# Mutations in a minibinder directed at a DUF1488 family protein

The target was a DUF1488 family protein from an Alphaproteobacteria bacterium.

Target sequence: MPLIATSRPPTPVSLGVGCWMAVRGTRPAEFIWVVATREALEQLDASELPDKHSAVFKQYRTKIENAASAKFDSEGLDPEDGRYDGRPVLMVRSDDLTHTVNP

Starting binder sequence: DNNMSSPEAKKLFRKLKKQGKKFIKEGKVEHGEKVLELLEEARAAGFDEDDVKELERIVKAAMKAIKKGDKAKFEDAADQLEVSLTEVGEKVNN

Computed backbone of the complex, before any changes:
């Protein structure tokens, strides 16, 4: 798995819910901002309430992080996804969750 | 030796991780010193030398940040410590 989970709590952002992950094998560790989109979170739990997106993220955090790792491995980072706090962003969209092969 | 999967190595790693988390949470130099002591035990028990060196570097940087009152540098080192402990734990736990 190319990305390593961190224990930092997820943070609501305008596009969804984000968390920090580290790139494996980097010394010092390089961090990226992983964002599960609102649409991805709604796919995981059909609840329509936006204030539940953080709870959905927490419930499905491992699945989201595994999807982020798979996407990083296959596609790398997209500079057009921008930066957060000076670090690259990796977006986890609905399609990334339906195509994840690694549990 | 280099048997990172032994029950003894797993027990030592659990102590190391527990003490590392305590160091991160409480931010006291004395807790960093205890982590360094456990790292010497880990070296003697056959943990990967490059891993031990990296953990030592991070802990020493965190301790230096505490002594200087540099909260931002301490938080950076704490994040690095968590990641490095995770990577070492994966080797120990397969």
């Amino acid at each position: 798995m190319p990305l390593i989970a961190t224990s930092r709590p997820p943070t609501p952002v305008s596009l969804g819910v984000g968390c920090w992950m580290a790139v494996r094998g980097t010394r010092p560790a390089e961090f990226i901002w992983v964002v599960a989109t609102r649409e991805a979170l709604e796919q995981l739990d059909a609840s329509e309430l936006p204030d539940k997106h953080s709870a959905v993220f927490k419930q499905y955090r491992t699945k989201i992080e595994n999807a982020a790792s798979a996407k990083f491995d296959s596609e790398g980072l997209d500079p057009e996804d921008g930066r957060y706090d000076g670090r690259p962003v990796l977006m986890v969209r609905s399609d990334d969750l339906t195509h994840t092969v690694n549990p | 030796d280099n048997n990172m999967s032994s029950p003894e190595a797993k027990k030592l790693f659990r102590k190391l991780k527990k003490q590392g988390k305590k160091f991160i949470k409480e931010g006291k130099v004395e807790h960093g010193e205890k982590v360094l002591e456990l790292l010497e035990e880990a070296r003697a028990a056959g943990f990967d030398e490059d891993d031990v060196k990296e953990l030592e570097r991070i802990v020493k940087a965190a301790m230096k940040a505490i002594k200087k009152g540099d909260k931002a540098k301490f938080e950076d080192a704490a994040d690095q410590l968590e990641v490095s402990l995770t990577e070492v734990g994966e080797k120990v736990n397969n």

All structures and outcomes here are computational, coming from structure prediction rather than from an assay.

## Design 1: Glu82 to Phe and Glu87 to Ser

Two residues in binder helix 4 were mutated, Glu82 to Phe and Glu87 to Ser. Glu82 had packed against target Thr6 and Ser7, hydrogen bonding to both the side chain and backbone of Ser7. Glu87 had rested on target Ile4 and hydrogen bonded to the Gly25 backbone.

Relative to the reference (the best design so far, initially the starting binder), the pair greatly weakened the predicted association. No reliable binding mode emerged. Phe cannot replace a carboxylate's hydrogen bonds and Ser has little reach, so either could have been responsible.

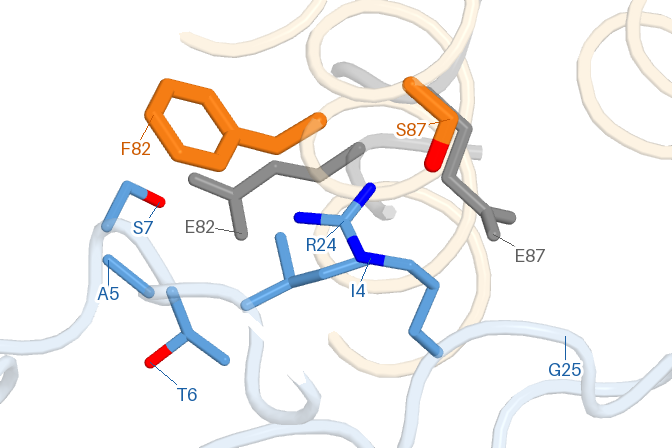
Glu82 to Phe and Glu87 to Ser near target Ile4, Thr6, Ser7 and Gly25, with old side chains gray, new ones orange and target residues blue. Only one of the repeated predictions is pictured each time, with dashes for its possible hydrogen bonds; the text goes by what most predictions agree on, which may be fewer bonds.

## Design 2: Arg57 to His

In binder helix 3, Arg57, which grazed target Pro28, was changed to His. The predicted outcome for binding was a decline. His57 made no lasting target contact, and the backbone hydrogen bond from binder Asp50 to target Arg27 also disappeared. The long Arg side chain may have helped to seat helix 3 against this target loop.

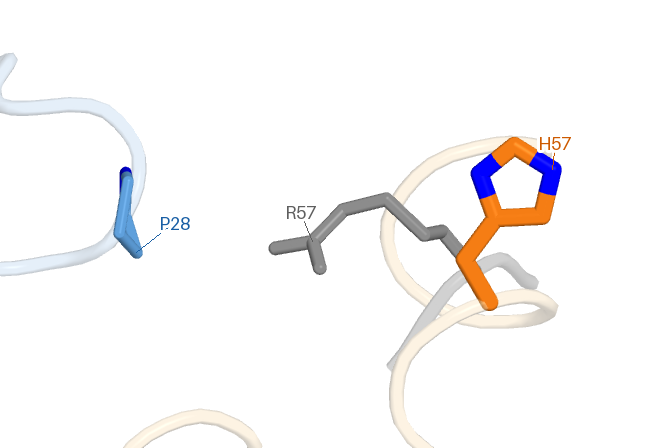
Binder Arg57 to His, shown with target Pro28.

## Design 3: Glu82 to Gln and Glu87 to Ala

The binder mutations Glu82 to Gln and Glu87 to Ala replaced the glutamates that hydrogen bonded to target Ser7 and Gly25, respectively. The combination was judged a heavy loss for predicted binding, and the binder could not be placed with confidence. Gln kept the length of Glu without its charge, whereas Ala gave up both length and polarity. Their individual effects were not separated.

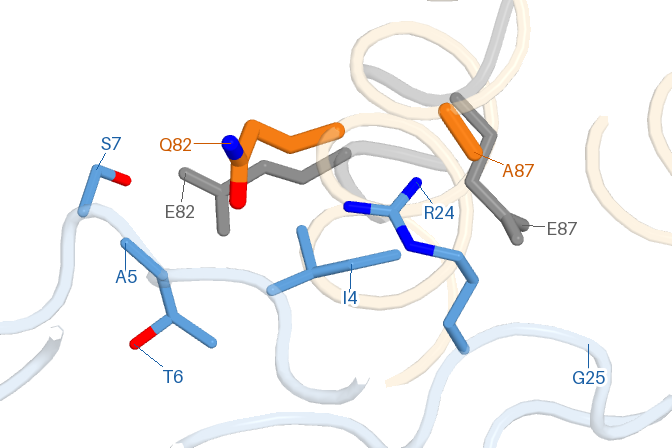
Binder Glu82 to Gln and Glu87 to Ala, shown with target Ile4, Thr6, Ser7 and Gly25.

## Design 4: Glu54 to Asp and Glu82 to Leu

Glu54 to Asp altered a helix 3 residue that lay against target Arg27, and Glu82 to Leu altered the binder's partner for target Thr6 and Ser7. Modeling suggested that the binder lost much of its affinity. Its position on the target became uncertain. The shorter Asp might have packed less well on Arg27, and Leu offered Ser7 no polar group.

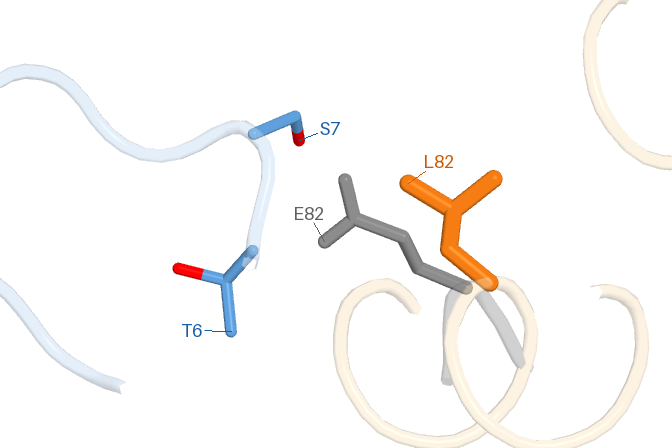
Binder Glu82 to Leu, shown with target Thr6 and Ser7.

## Design 5: Glu87 to Lys and Glu90 to Lys

Two charges in binder helix 4 were reversed, Glu87 to Lys and Glu90 to Lys. Glu87 had contacted target Ile4 and Gly25, and Glu90 had formed a salt bridge with target Arg24. This variant was predicted to bind far worse, with no well-defined complex. Placing two positive charges near Arg24 plausibly turned attraction into repulsion.

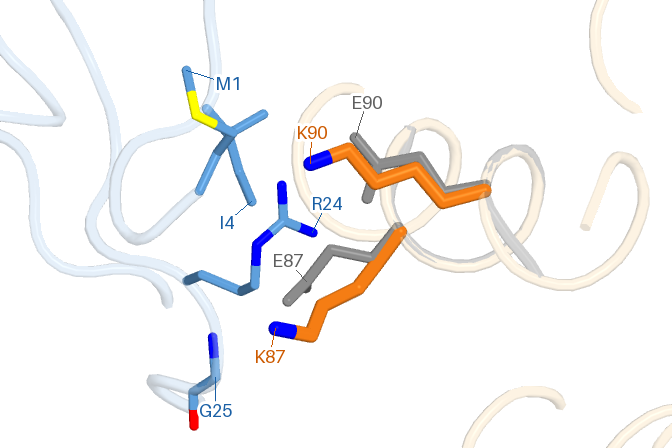
Binder Glu87 to Lys and Glu90 to Lys laid onto the earlier design's pose, with target Ile4, Arg24 and Gly25.

## Design 6: Gln80 to Leu

Gln80, in binder helix 4, packed against target Pro28 and Ala29 and hydrogen bonded to the Ala29 backbone. Compared with the reference, Gln80 to Leu weakened the modeled association. Leu80 kept the packing and extended it to target Phe31, but the hydrogen bond was gone. The extra nonpolar contact apparently did not compensate for depriving the loop backbone of a polar partner.

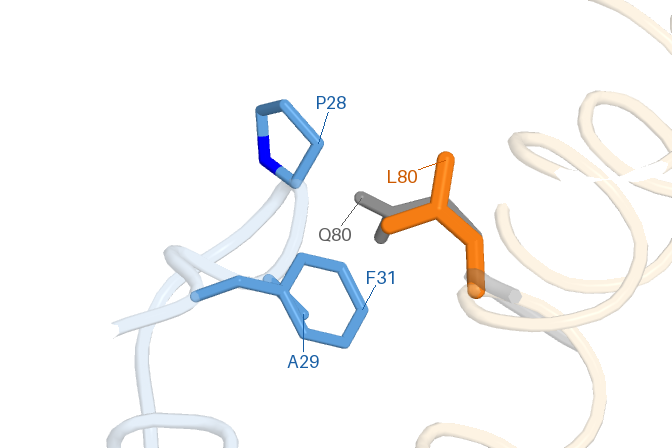
Binder Gln80 to Leu, shown with target Pro28, Ala29 and Phe31.

## Design 7: Glu82 to Thr

The single binder mutation Glu82 to Thr replaced the side chain that engaged target Thr6 and Ser7. The result was a steep decline in predicted binding, and no dependable pose was found. Changing this position alone was therefore enough to disrupt the model. Although Thr can hydrogen bond, it was probably too short to reach Ser7.

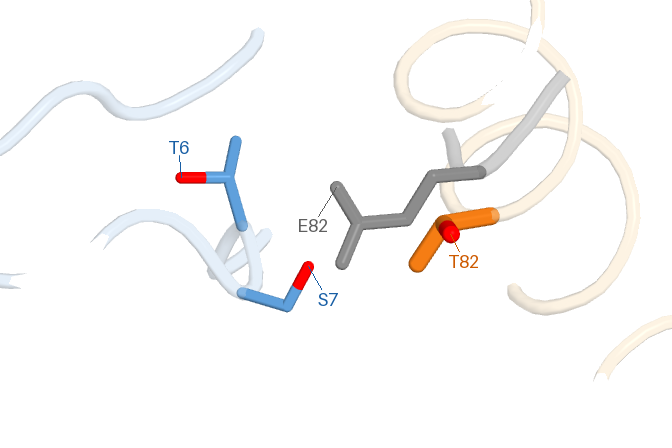
Binder Glu82 to Thr, shown with target Thr6 and Ser7.

## Design 8: Glu82 to Ala

Glu82 to Ala trimmed the same binder side chain, the hydrogen-bonding partner of target Ser7, to a methyl group. This counted as a major setback for predicted binding. The binder shifted on the target, leaving Ala82 in only glancing contact with target Thr26, Arg27 and Ala29. The movement suggested that the bonds to Ser7 had helped hold helix 4 in register.

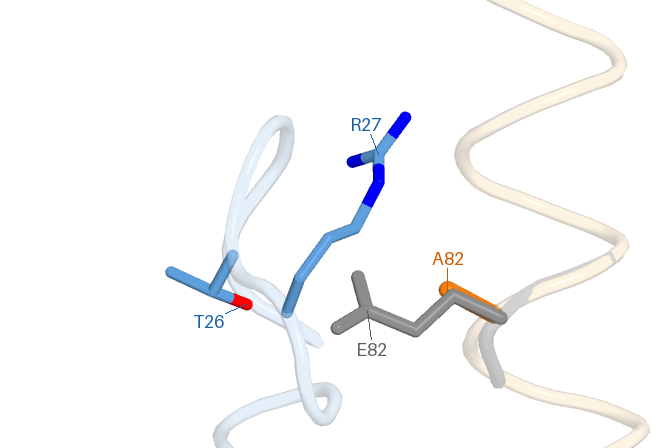
Glu82 to Ala, with the old binder laid onto the new pose beside target Thr26 and Arg27.

## Design 9: Glu82 to Val and Glu90 to Asn

Glu82 to Val and Glu90 to Asn replaced the binder residues that met target Ser7 and Arg24, respectively. Modeling indicated a large loss of affinity and gave no trustworthy arrangement of the two chains. Val could not hydrogen bond through its side chain, and neutral Asn could not form a salt bridge. Given designs 7 and 8, the change at position 82 may have been sufficient.

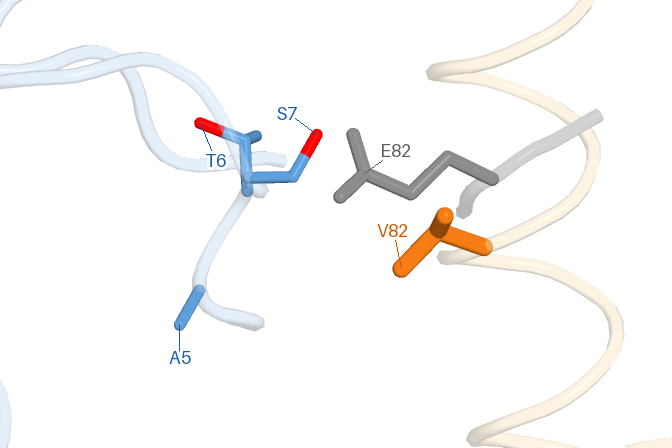
Binder Glu82 to Val, shown with target Ala5, Thr6 and Ser7.

## Design 10: Glu82 to Gln and Glu87 to Val

Glu82 to Gln was paired with Glu87 to Val, changing the binder's contacts with target Thr6 and Ser7 and with Ile4 and Gly25. The variant was predicted to bind worse than the reference, though the drop was smaller than in design 3.

Gln82 packed on target Thr6 and hydrogen bonded to Ser7 and the Ala5 backbone. Val87 only brushed target Ile4 and Arg24, without the Gly25 bond, while binder Asp79 gained packing on target Arg8. Since design 3 differed only in having Ala87, the larger Val seemed to preserve more of the interface.

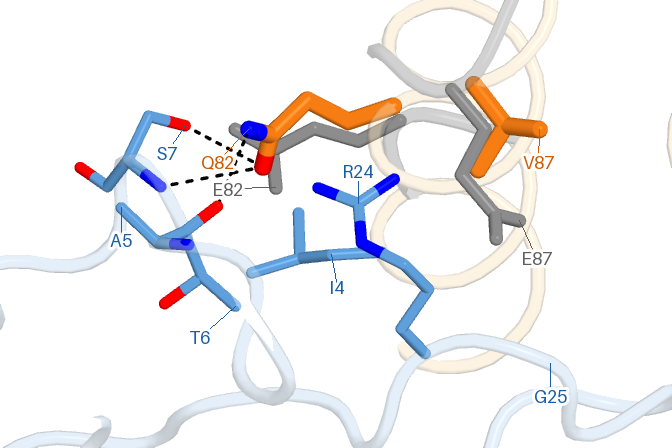
Binder Glu82 to Gln and Glu87 to Val, shown with target Ile4, Ala5, Thr6, Ser7, Arg24 and Gly25.

## Design 11: Glu75 to Gln and Glu90 to Asp

Binder helix 4 received Glu75 to Gln and Glu90 to Asp. Glu75 had made no persistent target contact, whereas Glu90 had formed the salt bridge with target Arg24. Relative to the reference, the pair strengthened the predicted association, and this design became the new reference.

Gln75 lightly touched target Arg8, and Asp90 retained the salt bridge. The shorter Asp may have held that bridge with less flexibility, but the contacts changed little and neither mutation could be credited alone.

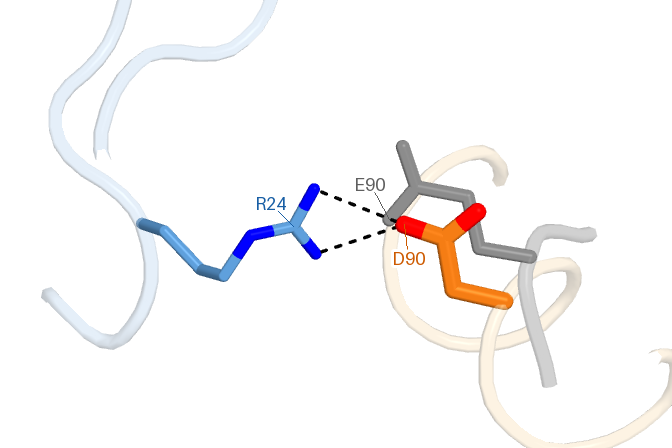
Binder Glu90 to Asp, shown with target Arg24.

## Design 12: Glu54 to Lys and Val83 to Ile

The binder was changed by Glu54 to Lys and Val83 to Ile. Glu54 had packed on target Arg27, and Val83 had sat against the nonpolar target residues Ala22, Ala29 and Phe31. Predicted binding fell sharply, and no convincing complex was obtained. Lys54 might have repelled Arg27, or the extra carbon of Ile83 might have crowded a close fit.

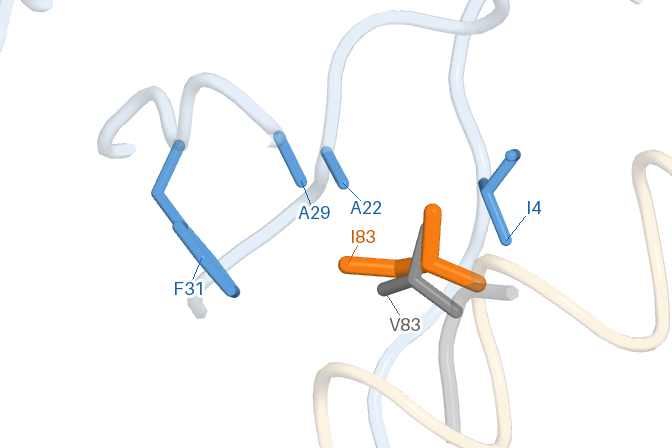
Binder Val83 to Ile, shown with target Ile4, Ala22, Ala29 and Phe31.

## Design 13: Ser84 to Asn

Ser84 lay in binder helix 4 and had no consistent contact with the target. Ser84 to Asn was judged roughly neutral for predicted binding and was not carried forward. Asn84 just reached target Arg27, a contact that was probably too marginal to matter.

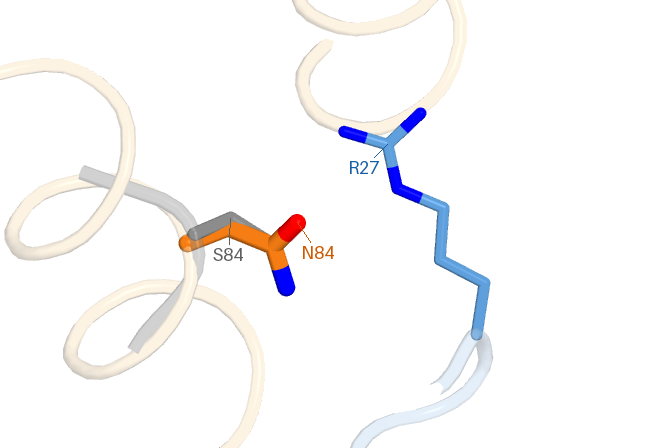
Binder Ser84 to Asn, shown with target Arg27.

## Design 14: Asp51 to Glu and Glu82 to Arg

Asp51 to Glu lengthened a helix 3 residue that formed a salt bridge with target Arg27, and Glu82 to Arg reversed the binder charge facing target Thr6 and Ser7. Modeling suggested a severe loss of affinity, with the binder's placement unresolved. Arg cannot accept hydrogen bonds as Glu does and might also have repelled target Arg8, although Glu51 could have contributed too.

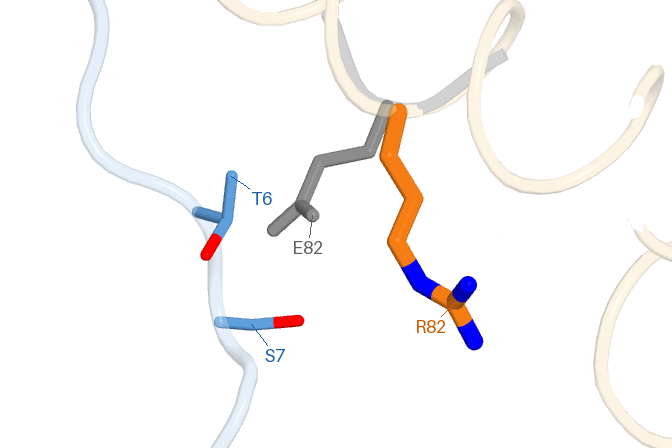
Binder Glu82 to Arg, shown with target Thr6 and Ser7.

## Design 15: Asp51 to Glu

Asp51 to Glu was then examined alone, at the binder's salt bridge to target Arg27. The variant was predicted to bind worse. Glu51 kept the charge but made only faint contact with Arg27, suggesting that the bridge depended on side-chain length. The loss was milder than in design 14, which implicated Arg82 in that larger drop.

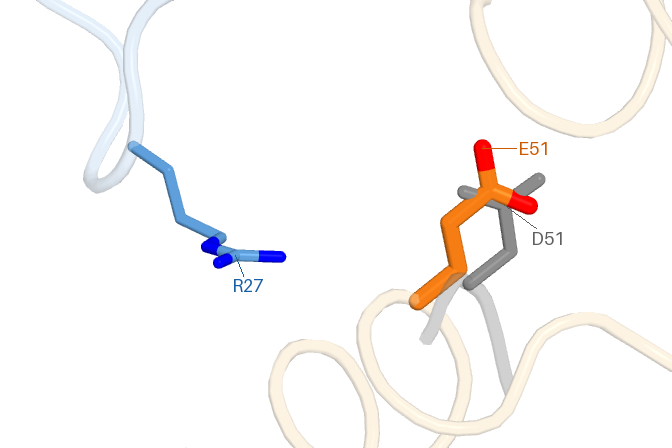
Binder Asp51 to Glu, shown with target Arg27.

## Design 16: Asp51 to Ser

Asp51 to Ser put a small, neutral side chain in place of the binder carboxylate paired with target Arg27. Against the reference, this weakened the computed association. Ser51 had no stable target contact. Together with design 15, this suggested that Arg27 was best served by both the charge and the geometry of Asp.

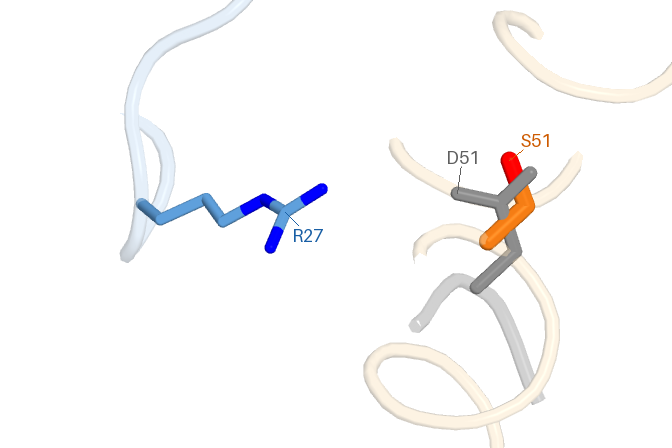
Binder Asp51 to Ser, shown with target Arg27.

## Design 17: Arg57 to Ser and Gln75 to Tyr

Arg57 to Ser and Gln75 to Tyr changed two peripheral binder residues, which had lightly touched target Pro28 and Arg8, respectively. The outcome was a large decline in predicted binding. Neither new residue maintained a target contact. Replacing Arg57 had also been unfavorable in design 2, but the loss of such light contacts did not explain a drop of this size.

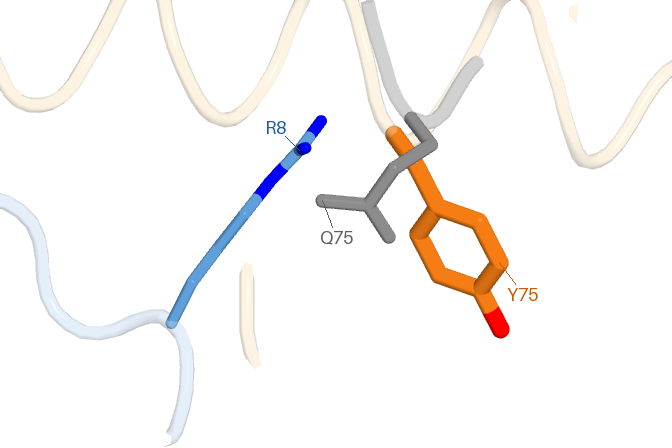
Binder Gln75 to Tyr, shown with target Arg8.

## Design 18: Asp79 to Trp

Asp79, in binder helix 4, formed a salt bridge with target Arg8 and packed against target Phe31. Asp79 to Trp was judged a gain for predicted binding, and this design became the reference.

Trp79 packed against both Arg8 and Phe31. An indole ring offers a broad surface for a neighboring aromatic ring and can interact favorably with arginine's flat, positively charged end. Such packing probably outweighed the lost salt bridge.

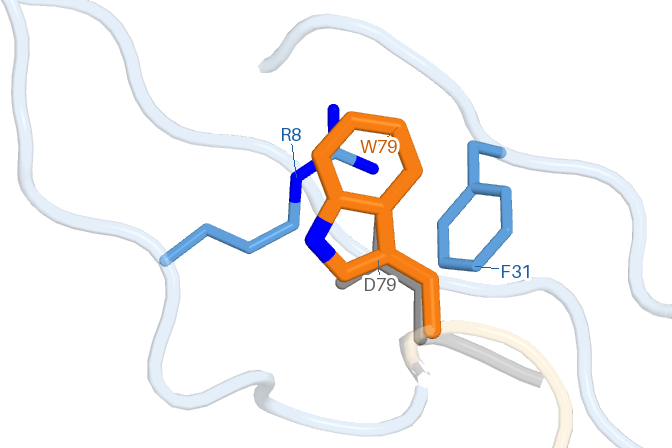
Binder Asp79 to Trp, shown with target Arg8 and Phe31.

## Design 19: Lys21 to Val and Asp50 to Asn

Lys21 to Val altered a residue in binder helix 1 that had no regular target contact. Asp50 to Asn altered a helix 3 residue whose backbone hydrogen bonded to target Arg27. Modeling suggested that the binder retained about the same affinity, and the reference was unchanged. Val21 likewise did not engage the target, and Asn50 kept the hydrogen bond, presumably because a backbone contact depends little on the side chain.

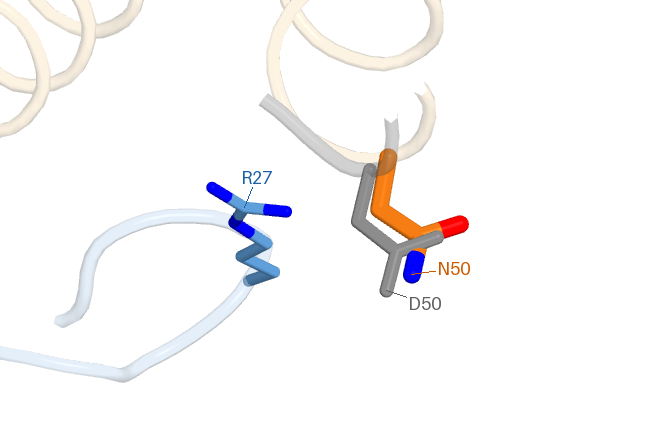
Binder Asp50 to Asn, shown with target Arg27.

## Final design and the preferences of the target

The best binder was design 18, which carried Glu75 to Gln, Asp79 to Trp and Glu90 to Asp. It was predicted to bind far better than the starting binder, and its interface was modeled with confidence.

Final binder sequence: DNNMSSPEAKKLFRKLKKQGKKFIKEGKVEHGEKVLELLEEARAAGFDEDDVKELERIVKAAMKAIKKGDKAKFQDAAWQLEVSLTEVGDKVNN

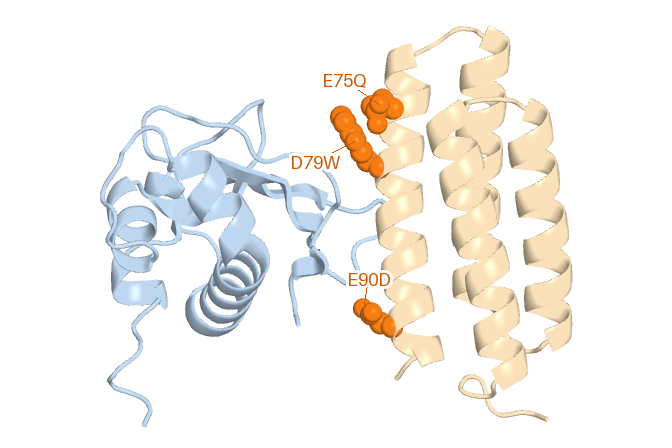
The final complex, with the target pale blue, the binder pale orange and side chains that differ from the start as orange spheres.

The predictions favored polar partners for the target's loops, supplied largely by binder helix 4. Glu82 suited target Ser7, and every design that replaced it fared worse, with long, polar Gln the only substitute seen to retain a hydrogen bond there. Gln80 was preferred to Leu beside the target Ala29 backbone. Glu87 served target Ile4 and Gly25, although it was only tested alongside other mutations. Nonpolar packing came from Trp79 on target Arg8 and Phe31, Val83 on Ala22, Ala29 and Phe31, and the untested Thr86 on Ile4.

Two target arginines were best met by acidic residues. Arg24 paired with binder Asp90, which was adopted together with Gln75. Arg27 paired with Asp51 in helix 3, supported by Glu54 and the backbone at position 50, and nearby Arg57 appeared worth keeping. The predictions argued against short or nonpolar residues at position 82, changing the length or charge of Asp51, and introducing lysines near Arg24 or Arg27, though the lysines were tested only in double mutants.